Editing an antibody Fv against the clock protein KaiB

The target is KaiB from an unclassified Mesorhizobium, possibly one domain of a longer protein. KaiB proteins are best known from the cyanobacterial circadian clock. The binder is an antibody Fv, a heavy and a light variable domain. Everything below is in silico: a model supplies both the structures and the verdicts on binding, and no experiment has tested them.

Binder residues carry the prefix H: or L:, and target residues carry none. Numbering runs sequentially along each chain, so it does not follow antibody conventions.

Target sequence: MSHNNLSVLRATLRLYIAGDTPAARRALESRLKIQEFAGGIEIETVDILVHPEEAEKAGILATPTLSDESATPPRRLVGDISNIDQVLDYFGYYKKDGGHDHS

Starting design, heavy then light chain: VH: QVQLVQSGAEVKKPGSSVKVSCKASGGRFNVHFMGWVRQAPGQGLEWVGSVNLNTGKTNYARKFQGRVTITADKSSNIAYMELTSLRFEDTAVYYCARVRVLTSRNPGRYVAELIDVWGQGTTVTVSS VL: QSALTQPPSASGSPGQSVTISCTGTYNDGGRIEPVSWYQQHAGKVPKLMIFEVKHRLSGVPDRFSGSKSGNTASLTVSGLQAEDEADYYCSSYDSSESTLVFGGGTKLTVL

Predicted complex (target, then binder):
């Protein structure tokens, strides 16, 4: 069953935020659009005020930061992620063929 | 401006089957899951089930196990719900739903699901 | 198996605040997953108002707010207006069944 397979929902990207600030809220809202245009990828959000060890391990120096931790070195965008086309292009999710949902 | 547009109203006899379609227009179909929610007259919202748009795996509420089949055709951006062995109590408006999944560690790991887009609904009436 | 319990009705006068509760019950003593709130006017399609407990969808007035304490989520409607009269549903993910669960709904009446 899918709850026993939460691993199929493992994060493709990780979004680091710091607390409940206007910048964090904008980043959280932007995740919905990023997911939509990247074909429903999973984005795991980590609040570094709650998980400072995660920020330290990953070398996160600023928030918000959107990161693909699977790459070596990790691919990261720091700051404003509201430009959805730029985010998709940076991570390679964006493949435009004149419309939505075309390959 | 994504819209989910459903097939028209159906009148069915007990024991028969109904298949409702749901087509995405003006936006993206393939996010995480396409789900179905029903609402009997004067009653609340009831989850029917979903299909994972990436894997094709389905999950059905216990009440509907064995009677419901949910499918999706990604190439046409159409999802379907088929309900068999219809009963009078299956009379309801059936909504398709675009289901999003969010995870976070704030403080522990959470899995949140939400329906950000609803179809207009398809009225299915089961009547002799 | 989890369930979400809402009061069947709530009411308030224009300009007042009303809070609608959504309490999760789990047989294993677990916590509810983050709640979403939906508004449904009579004869209309439900629409998402709040997700992840307190995050308002773009375009939702800030007089709608969400919160959580323990296994109880709350939707508060402040500065109550006539157009807020509707049915309100909470929902959450049920990890044990891998399904979405809805509360029974609350009919909000503006007096």
């Amino acid at each position: 069953m899918s709850h026993n397979n939460l691993s199929v929902l493992r994060a493709t990207l990780r979004l680091y935020i710091a607390g409940d600030t206007p910048a964090a809220r904008r980043a959280l809202e932007s995740r919905l659009k990023i997911q939509e245009f990247a074909g429903g990828i999973e984005i795991e959000t980590v609040d570094i005020l709650v998980h400072p060890e995660e920020a330290e391990k990953a070398g996160i120096l600023a928030t918000p930061t959107l990161s693909d931790e699977s790459a070596t070195p990790p691919r990261r965008l720091v700051g404003d992620i509201s430009n959805i086309d730029q985010v998709l292009d940076y991570f390679g999710y964006y493949k435009k063929d004149g419309g939505h949902d075309h390959s | 401006q994504v819209q989910l547009v459903q097939s028209g109203a159906e009148v069915k006899k007990p024991g028969s089957s109904v298949k409702v379609s749901c087509k995405a227009s003006g936006g993206r179909f393939n996010v995480h899951f396409m789900g179905w929610v029903r609402q009997a007259p004067g009653q609340g919202l009831e989850w029917v089930g979903s299909v994972n748009l990436n894997t094709g795996k389905t999950n059905y509420a216990r009440k509907f196990q064995g009677r419901v089949t949910i499918t999706a055709d990604k190439s046409s951006n159409i999802a379907y719900m088929e309900l068999t062995s219809l009963r009078f109590e299956d009379t309801a408006v059936y909504y398709c739903a675009r289901v999003r999944v969010l995870t976070s560690r704030n403080p522990g790991r959470y899995v949140a699901e939400l329906i950000d887009v609803w179809g207009q609904g398809t009225t299915v009436t089961v009547s002799s | 198996q989890s369930a979400l319990t809402q009061p069947p009705s709530a009411s308030g006068s224009p300009g007042q605040s009303v809070t609608i509760s959504c309490t999760g019950t789990y047989n294993d003593g677990g916590r509810i997953e983050p709640v979403s709130w939906y508004q449904q006017h009579a004869g209309k399609v439900p629409k998402l108002m709040i997700f992840e407990v307190k995050h308002r969808l773009s375009g939702v007035p800030d007089r709608f707010s969400g919160s959580k304490s323990g296994n109880t989520a709350s939707l508060t409607v402040s500065g109550l207006q006539a157009e807020d009269e509707a049915d309100y549903y909470c929902s959450s993910y049920d990890s044990s069944e891998s399904t979405l669960v809805f509360g029974g709904g609350t009919k909000l009446t503006v007096l």

The site centers on a helix running from about R25 to F37, with L28 and L32 offering grease and E29, R31 and E36 offering charge. Beside it lies a strand, E42 to D47, then a loop at V50 and H51, with E54 just beyond. The flexible N-terminus, around S2 and H3, sits at the edge. In the starting model, CDR-H3 runs along the strand, where H:T103 and H:R105 pair backbone to backbone with T45. CDR-H1 sits near the end of the helix, and the light chain covers its L28 to L32 face.

1. Step 1 makes the edit E113V in the heavy chain. H:E113 lies in CDR-H3 and has no steady contact with the target. H:E113V is predicted to be unfavorable for binding, so the starting design remains the running best. The model finds no dependable placement for the variant, and because the old side chain touches nothing, the contacts do not explain the drop.

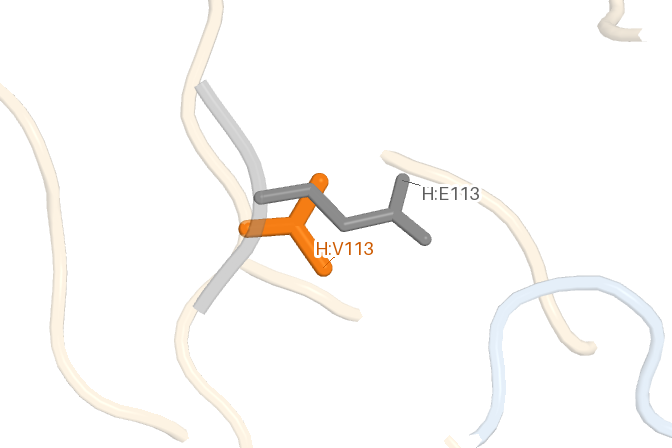
Close-up of H:E113V, with the old side chain in gray and the new one in orange; target residues would be blue, but none is close enough to be drawn. Each close-up shows one of several predicted models, with close polar atoms joined by dashes; only those that persist from model to model count as bonds in the text.

2. Step 2 combines H:V101T, H:R105N and L:S58P. H:V101 uses its backbone to hydrogen-bond Q35. H:R105 does much more: it forms salt bridges with E44 and E54, packs on E44 and H51, and hydrogen-bonds T45 and H51 through its backbone, though it sits near the like charge of R14. L:S58, in CDR-L2, only grazes E29. The triple variant's predicted grip on the target is looser than before, and the running best stands. Its pose is too uncertain to read new contacts. Asparagine has no charge to offer E44 and E54, a plausible cost, but the three edits cannot be separated.

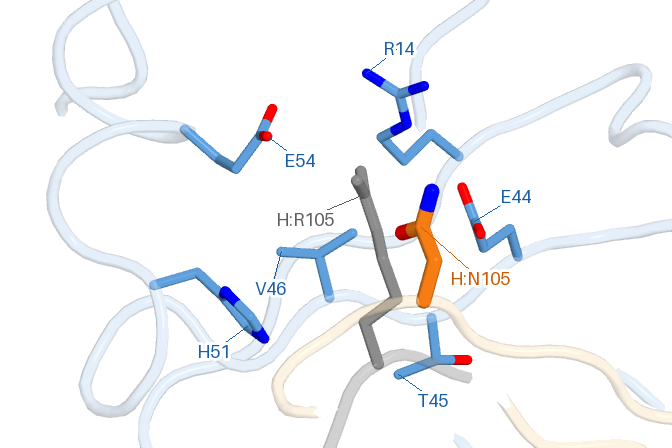
Close-up of H:R105N, with the variant laid onto the earlier design's pose, near R14, E44, T45, V46, H51 and E54.

3. Step 3 combines H:L102I, H:T103S and L:E52N. H:L102 packs against R31 and L32. H:T103 touches and hydrogen-bonds E42, and its backbone pairs with T45. L:E52, in CDR-L2, forms a salt bridge with R31. Predicted binding strength for this variant seems lower than for the running best, which is kept. No reliable pose emerges. Losing the negative charge opposite R31 may contribute, but nothing here isolates it from the two heavy-chain edits.

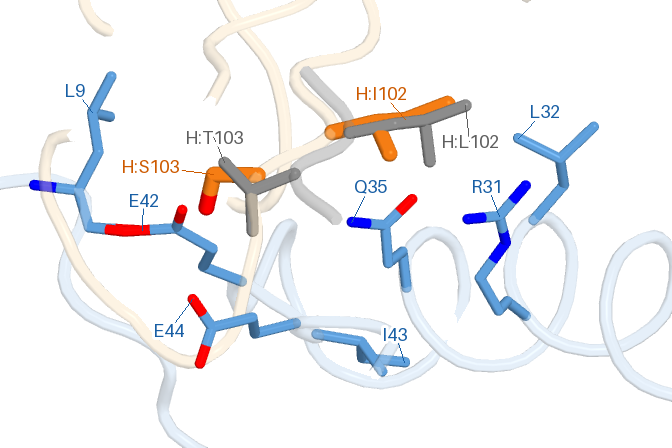
Close-up of H:L102I and H:T103S, with the variant laid onto the earlier design's pose, near L9, R31, L32, Q35, E42, I43 and E44.

4. Step 4 makes the single edit H:R28V in CDR-H1. H:R28 lies over E36 and F37 at the end of the helix. H:R28V is predicted to be favorable for binding, and the variant becomes the running best. H:V28 rests on the same two residues, E36 and F37. The likely reason is that an apolar side chain suits the aromatic ring of F37.

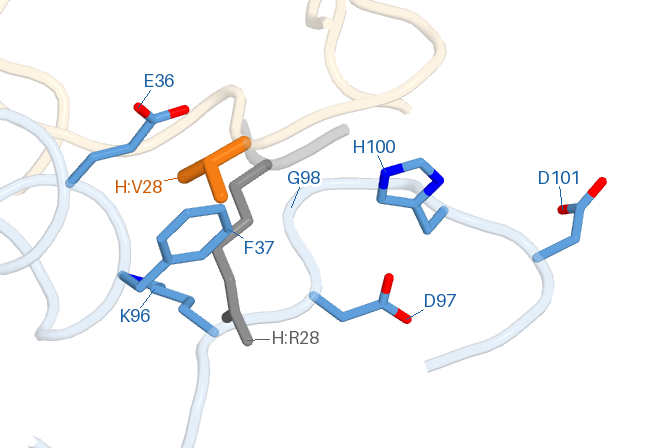
Close-up of H:R28V near E36, F37, K96, D97, G98, H100 and D101.

5. Step 5 builds on that design with H:G26L, H:N106T and L:T99N. H:G26 makes only marginal contact with H100, H:N106 is similarly peripheral to V50 and H51, and L:T99 has no steady contact. The variant's grip on the target is predicted to be much looser than before, so the H:R28V design carries on. The model does not settle on a pose. Leucine is far bulkier than glycine, which may disturb CDR-H1, but the old contacts are too slight to explain so large a drop, and the edits came together.

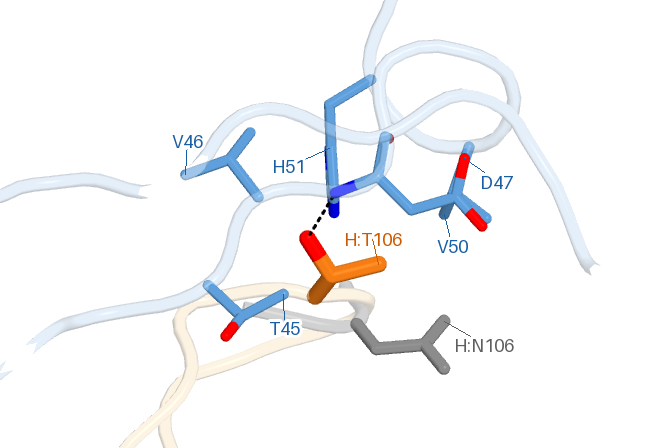
Close-up of H:N106T near T45, V46, D47, V50 and H51.

6. Step 6 makes the edit H:R100L alone. In the running best, H:R100 reaches from CDR-H3 to the helix, where its side chain hydrogen-bonds the backbone of L32 and also bonds Q35, while packing on L32 and E36. Predicted binding strength for the H:R100L variant seems far lower than for the running best, which is unchanged. The new pose is not trustworthy. Leucine cannot make those hydrogen bonds, which is probably costly on this background.

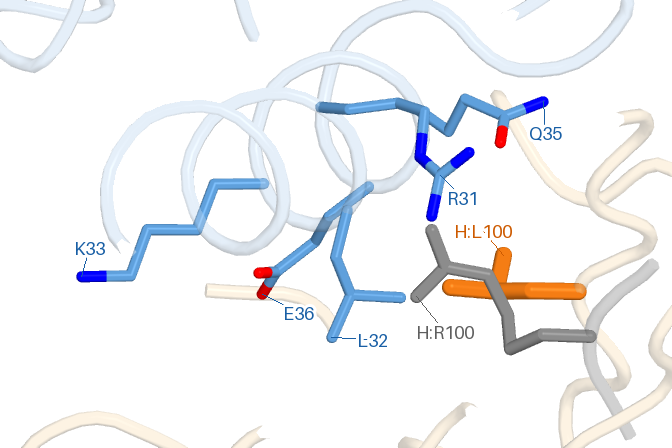
Close-up of H:R100L near R31, L32, K33, Q35 and E36.

7. Step 7 makes H:R100L again, now with H:T103I and H:D116S. H:R100 has the contacts just described. H:T103 hydrogen-bonds E42 and pairs through its backbone with T45, while H:D116 places a negative charge close to E36. The combination is predicted to be favorable for binding and becomes the running best. H:L100 now packs on L32, Q35 and E36. H:I103 packs on E42 and E44 and keeps its backbone pairing, and H:S116 hydrogen-bonds E36. Nearby, H:H32 switches its bond from the backbone of G40 to that of I41, and L:L57 comes to rest on E29. Relief of the repulsion at E36 is a reasonable guess, but the gain belongs to the set.

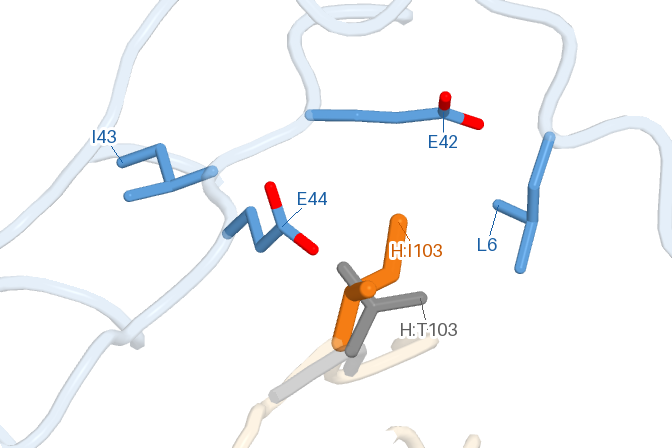
Close-up of H:T103I near L6, E42, I43 and E44.

8. Step 8 makes the edit H:S116Y. H:S116 is the residue that has just taken up a hydrogen bond with E36. The H:S116Y variant's grip on the target is predicted to be much looser than before, and the running best keeps its serine. No convincing pose appears. Tyrosine is much larger than serine, and there may be no room for it here.

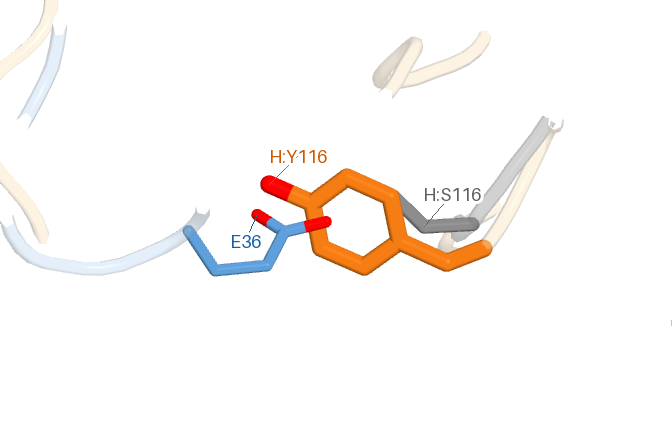
Close-up of H:S116Y, with the variant laid onto the earlier design's pose, near E36.

9. Step 9 moves to CDR-L2 with L:L57F. L:L57 packs on E29. Predicted binding strength for the L:L57F variant seems far lower than for the running best, so leucine stays. L:F57 packs on L32 instead, and the whole pose shifts. H:F33 gains contact with L9, and H:H32 moves to G39, but H:R98 loses its salt bridge with E36 and H:S116 its hydrogen bond there. The larger ring probably displaces the binder at the expense of E36.

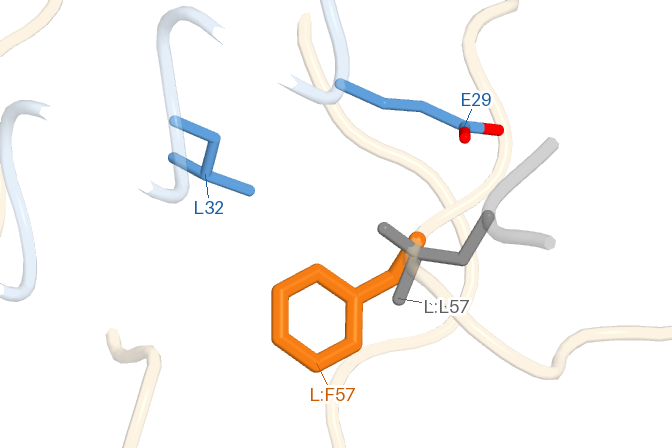
Close-up of L:L57F near E29 and L32.

10. Step 10 makes the edit H:G27Q in CDR-H1. H:G27 has only a fleeting contact with D101. H:G27Q is predicted to be roughly neutral for binding, and the running best is retained. H:Q27 just reaches F37 and K95. The pose shifts: H:F29 now pairs by backbone with F37 and packs on F37 and A38, while H:H32 loses I41 and H:R98 loses its salt bridge with E36. These gains and losses may roughly cancel.

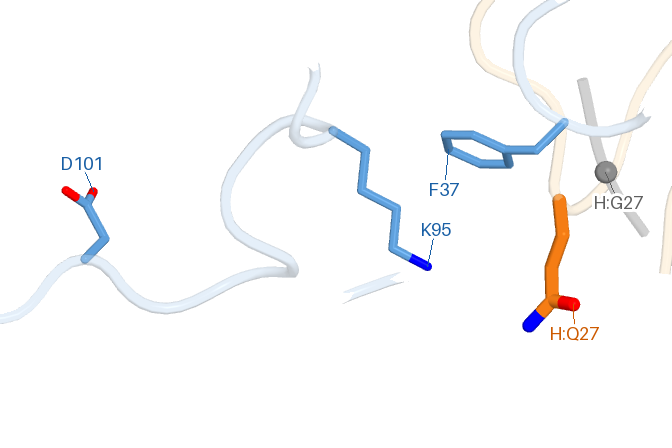
Close-up of H:G27Q near F37, K95 and D101.

11. Step 11 combines H:R98H, L:E52R and L:S98T. H:R98 forms a salt bridge with E36, L:E52 forms one with R31, and L:S98 lightly touches S2. The variant's grip on the target is predicted to be much looser than before, and the running best holds. No pose can be relied on. L:E52R sets a positive charge facing R31, a likely source of repulsion, though its share of the loss is unknown.

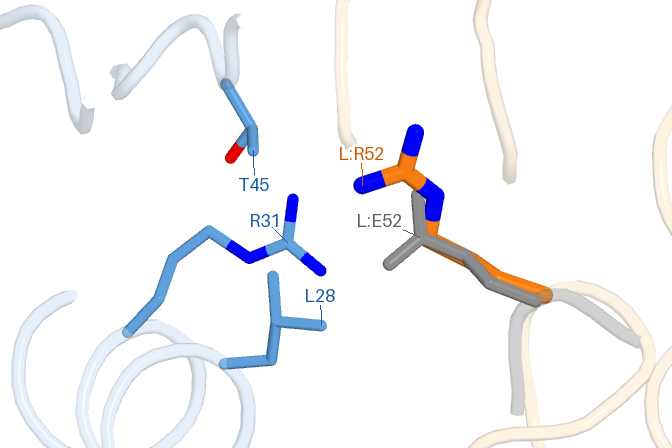
Close-up of L:E52R, with the variant laid onto the earlier design's pose, near L28, R31 and T45.

12. Step 12 returns to position 116 with H:S116K. H:S116 hydrogen-bonds E36. Predicted binding strength for the H:S116K variant seems lower than for the running best, which again keeps serine. H:K116 does form a salt bridge with E36, and H:V2 and H:R98 pack there too. However, the pose shifts, H:R98 gives up its own salt bridge with E36, and H:H32 loses I41. Lysine's charge suits E36, so the local contacts do not fully explain the decline.

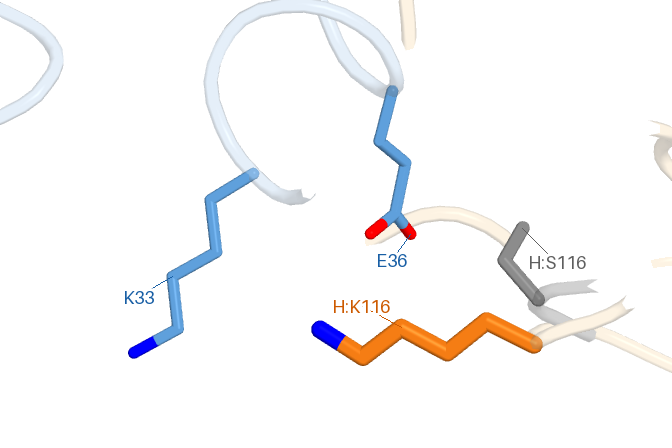
Close-up of H:S116K near K33 and E36.

13. Step 13 makes the edit L:F51Y. L:F51 is a framework residue whose ring packs on L28 and L32. L:F51Y is predicted to be strongly unfavorable for binding, and phenylalanine stays in the running best. The variant has no well-defined pose. Tyrosine adds a polar hydroxyl, which is probably unwelcome against two leucines.

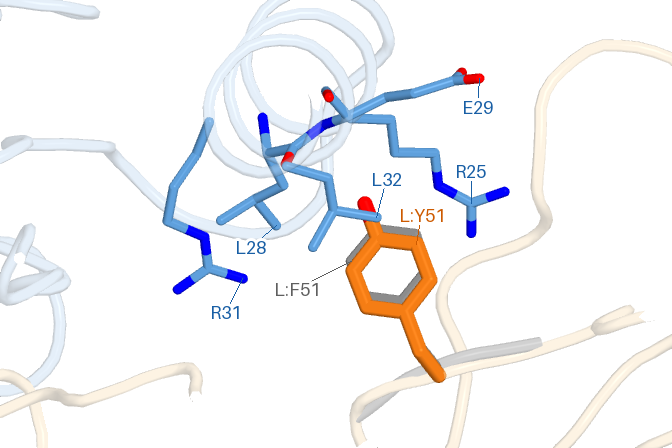
Close-up of L:F51Y, with the variant laid onto the earlier design's pose, near R25, L28, E29, R31 and L32.

14. Step 14 makes the edit H:I103F. H:I103 packs on E42 and E44, with its backbone paired to T45. The H:I103F variant's grip on the target is predicted to be about as tight as before, and isoleucine is kept. H:F103 makes the same contacts. Elsewhere the pose shifts: H:V2 and H:V117 pack on E36, while H:L102 leaves L32 and H:R98 trades its salt bridge for a bond to the backbone of Q35. Both side chains are apolar, which may be why they serve equally well.

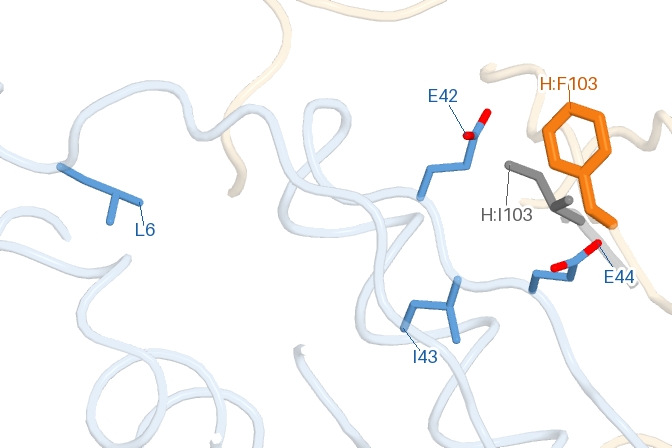
Close-up of H:I103F near L6, E42, I43 and E44.

15. Step 15 makes the edit H:V111E. H:V111, in CDR-H3, has no steady contact with the target. Predicted binding strength for the H:V111E variant seems far higher than for the running best, and it takes over that place. The side chain of H:E111 hydrogen-bonds the backbone of H3 and packs on that residue. The pose also shifts: H:V28 pairs by backbone with F37 and packs on A38, and H:V2 packs on E36, while H:H32 loses I41 and H:R98 its salt bridge with E36. Glutamate can form a hydrogen bond that valine's side chain cannot, a likely part of the gain.

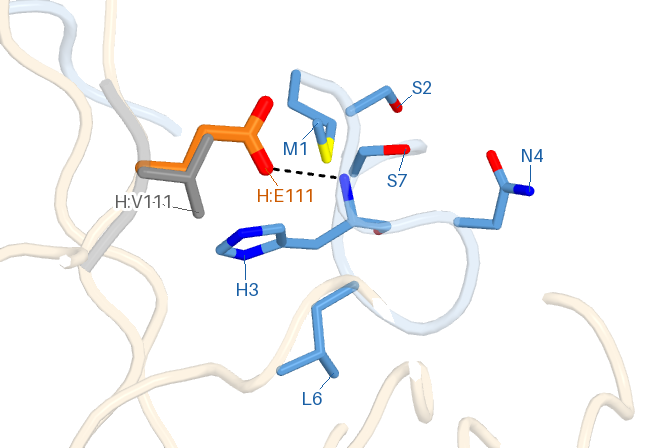
Close-up of H:V111E near M1, S2, H3, N4, L6 and S7.

The overall best is the step 15 design, predicted to bind far more strongly than the start. It carries H:R28V, H:R100L, H:T103I, H:V111E and H:D116S.

Final design, heavy then light chain: VH: QVQLVQSGAEVKKPGSSVKVSCKASGGVFNVHFMGWVRQAPGQGLEWVGSVNLNTGKTNYARKFQGRVTITADKSSNIAYMELTSLRFEDTAVYYCARVLVLISRNPGRYEAELISVWGQGTTVTVSS VL: QSALTQPPSASGSPGQSVTISCTGTYNDGGRIEPVSWYQQHAGKVPKLMIFEVKHRLSGVPDRFSGSKSGNTASLTVSGLQAEDEADYYCSSYDSSESTLVFGGGTKLTVL

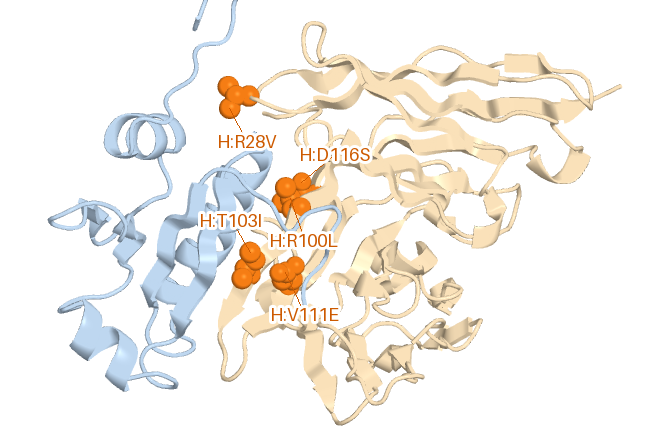
The whole final complex, with the target in pale blue, the binder in pale orange and the side chains that differ from the start as orange spheres.

What this target wants, as far as the predictions go, is a binder that matches each patch in kind. The helix favors apolar side chains at L28 and L32: L:F51 is the clearest case, since even tyrosine is disfavored there, and L:L57 should not grow to phenylalanine. Near F37, a small apolar residue at H:28 is favored over arginine.

E36 favors a small polar partner at H:116. Tyrosine and lysine both do worse than serine, so opposite charge alone is not enough. Along the strand, H:103 accepts isoleucine or phenylalanine while its backbone pairs with T45. Leucine at H:100 is favored only alongside the edits at 103 and 116, and fares badly without them.

Charge pairing appears to matter at H:R105 with E54 and at L:E52 with R31. Replacing either went with weaker predicted binding, but always among other edits, so that advice is tentative. H:R109 with E44 and L:K54 with D20 look similar but were never varied. At the N-terminus, glutamate at H:111 is strongly favored for reaching H3.

The predictions advise against bulk at H:116, added polarity at L:51 and a positive charge facing R31. They also caution that a residue without contacts, such as H:E113, is not necessarily free to change.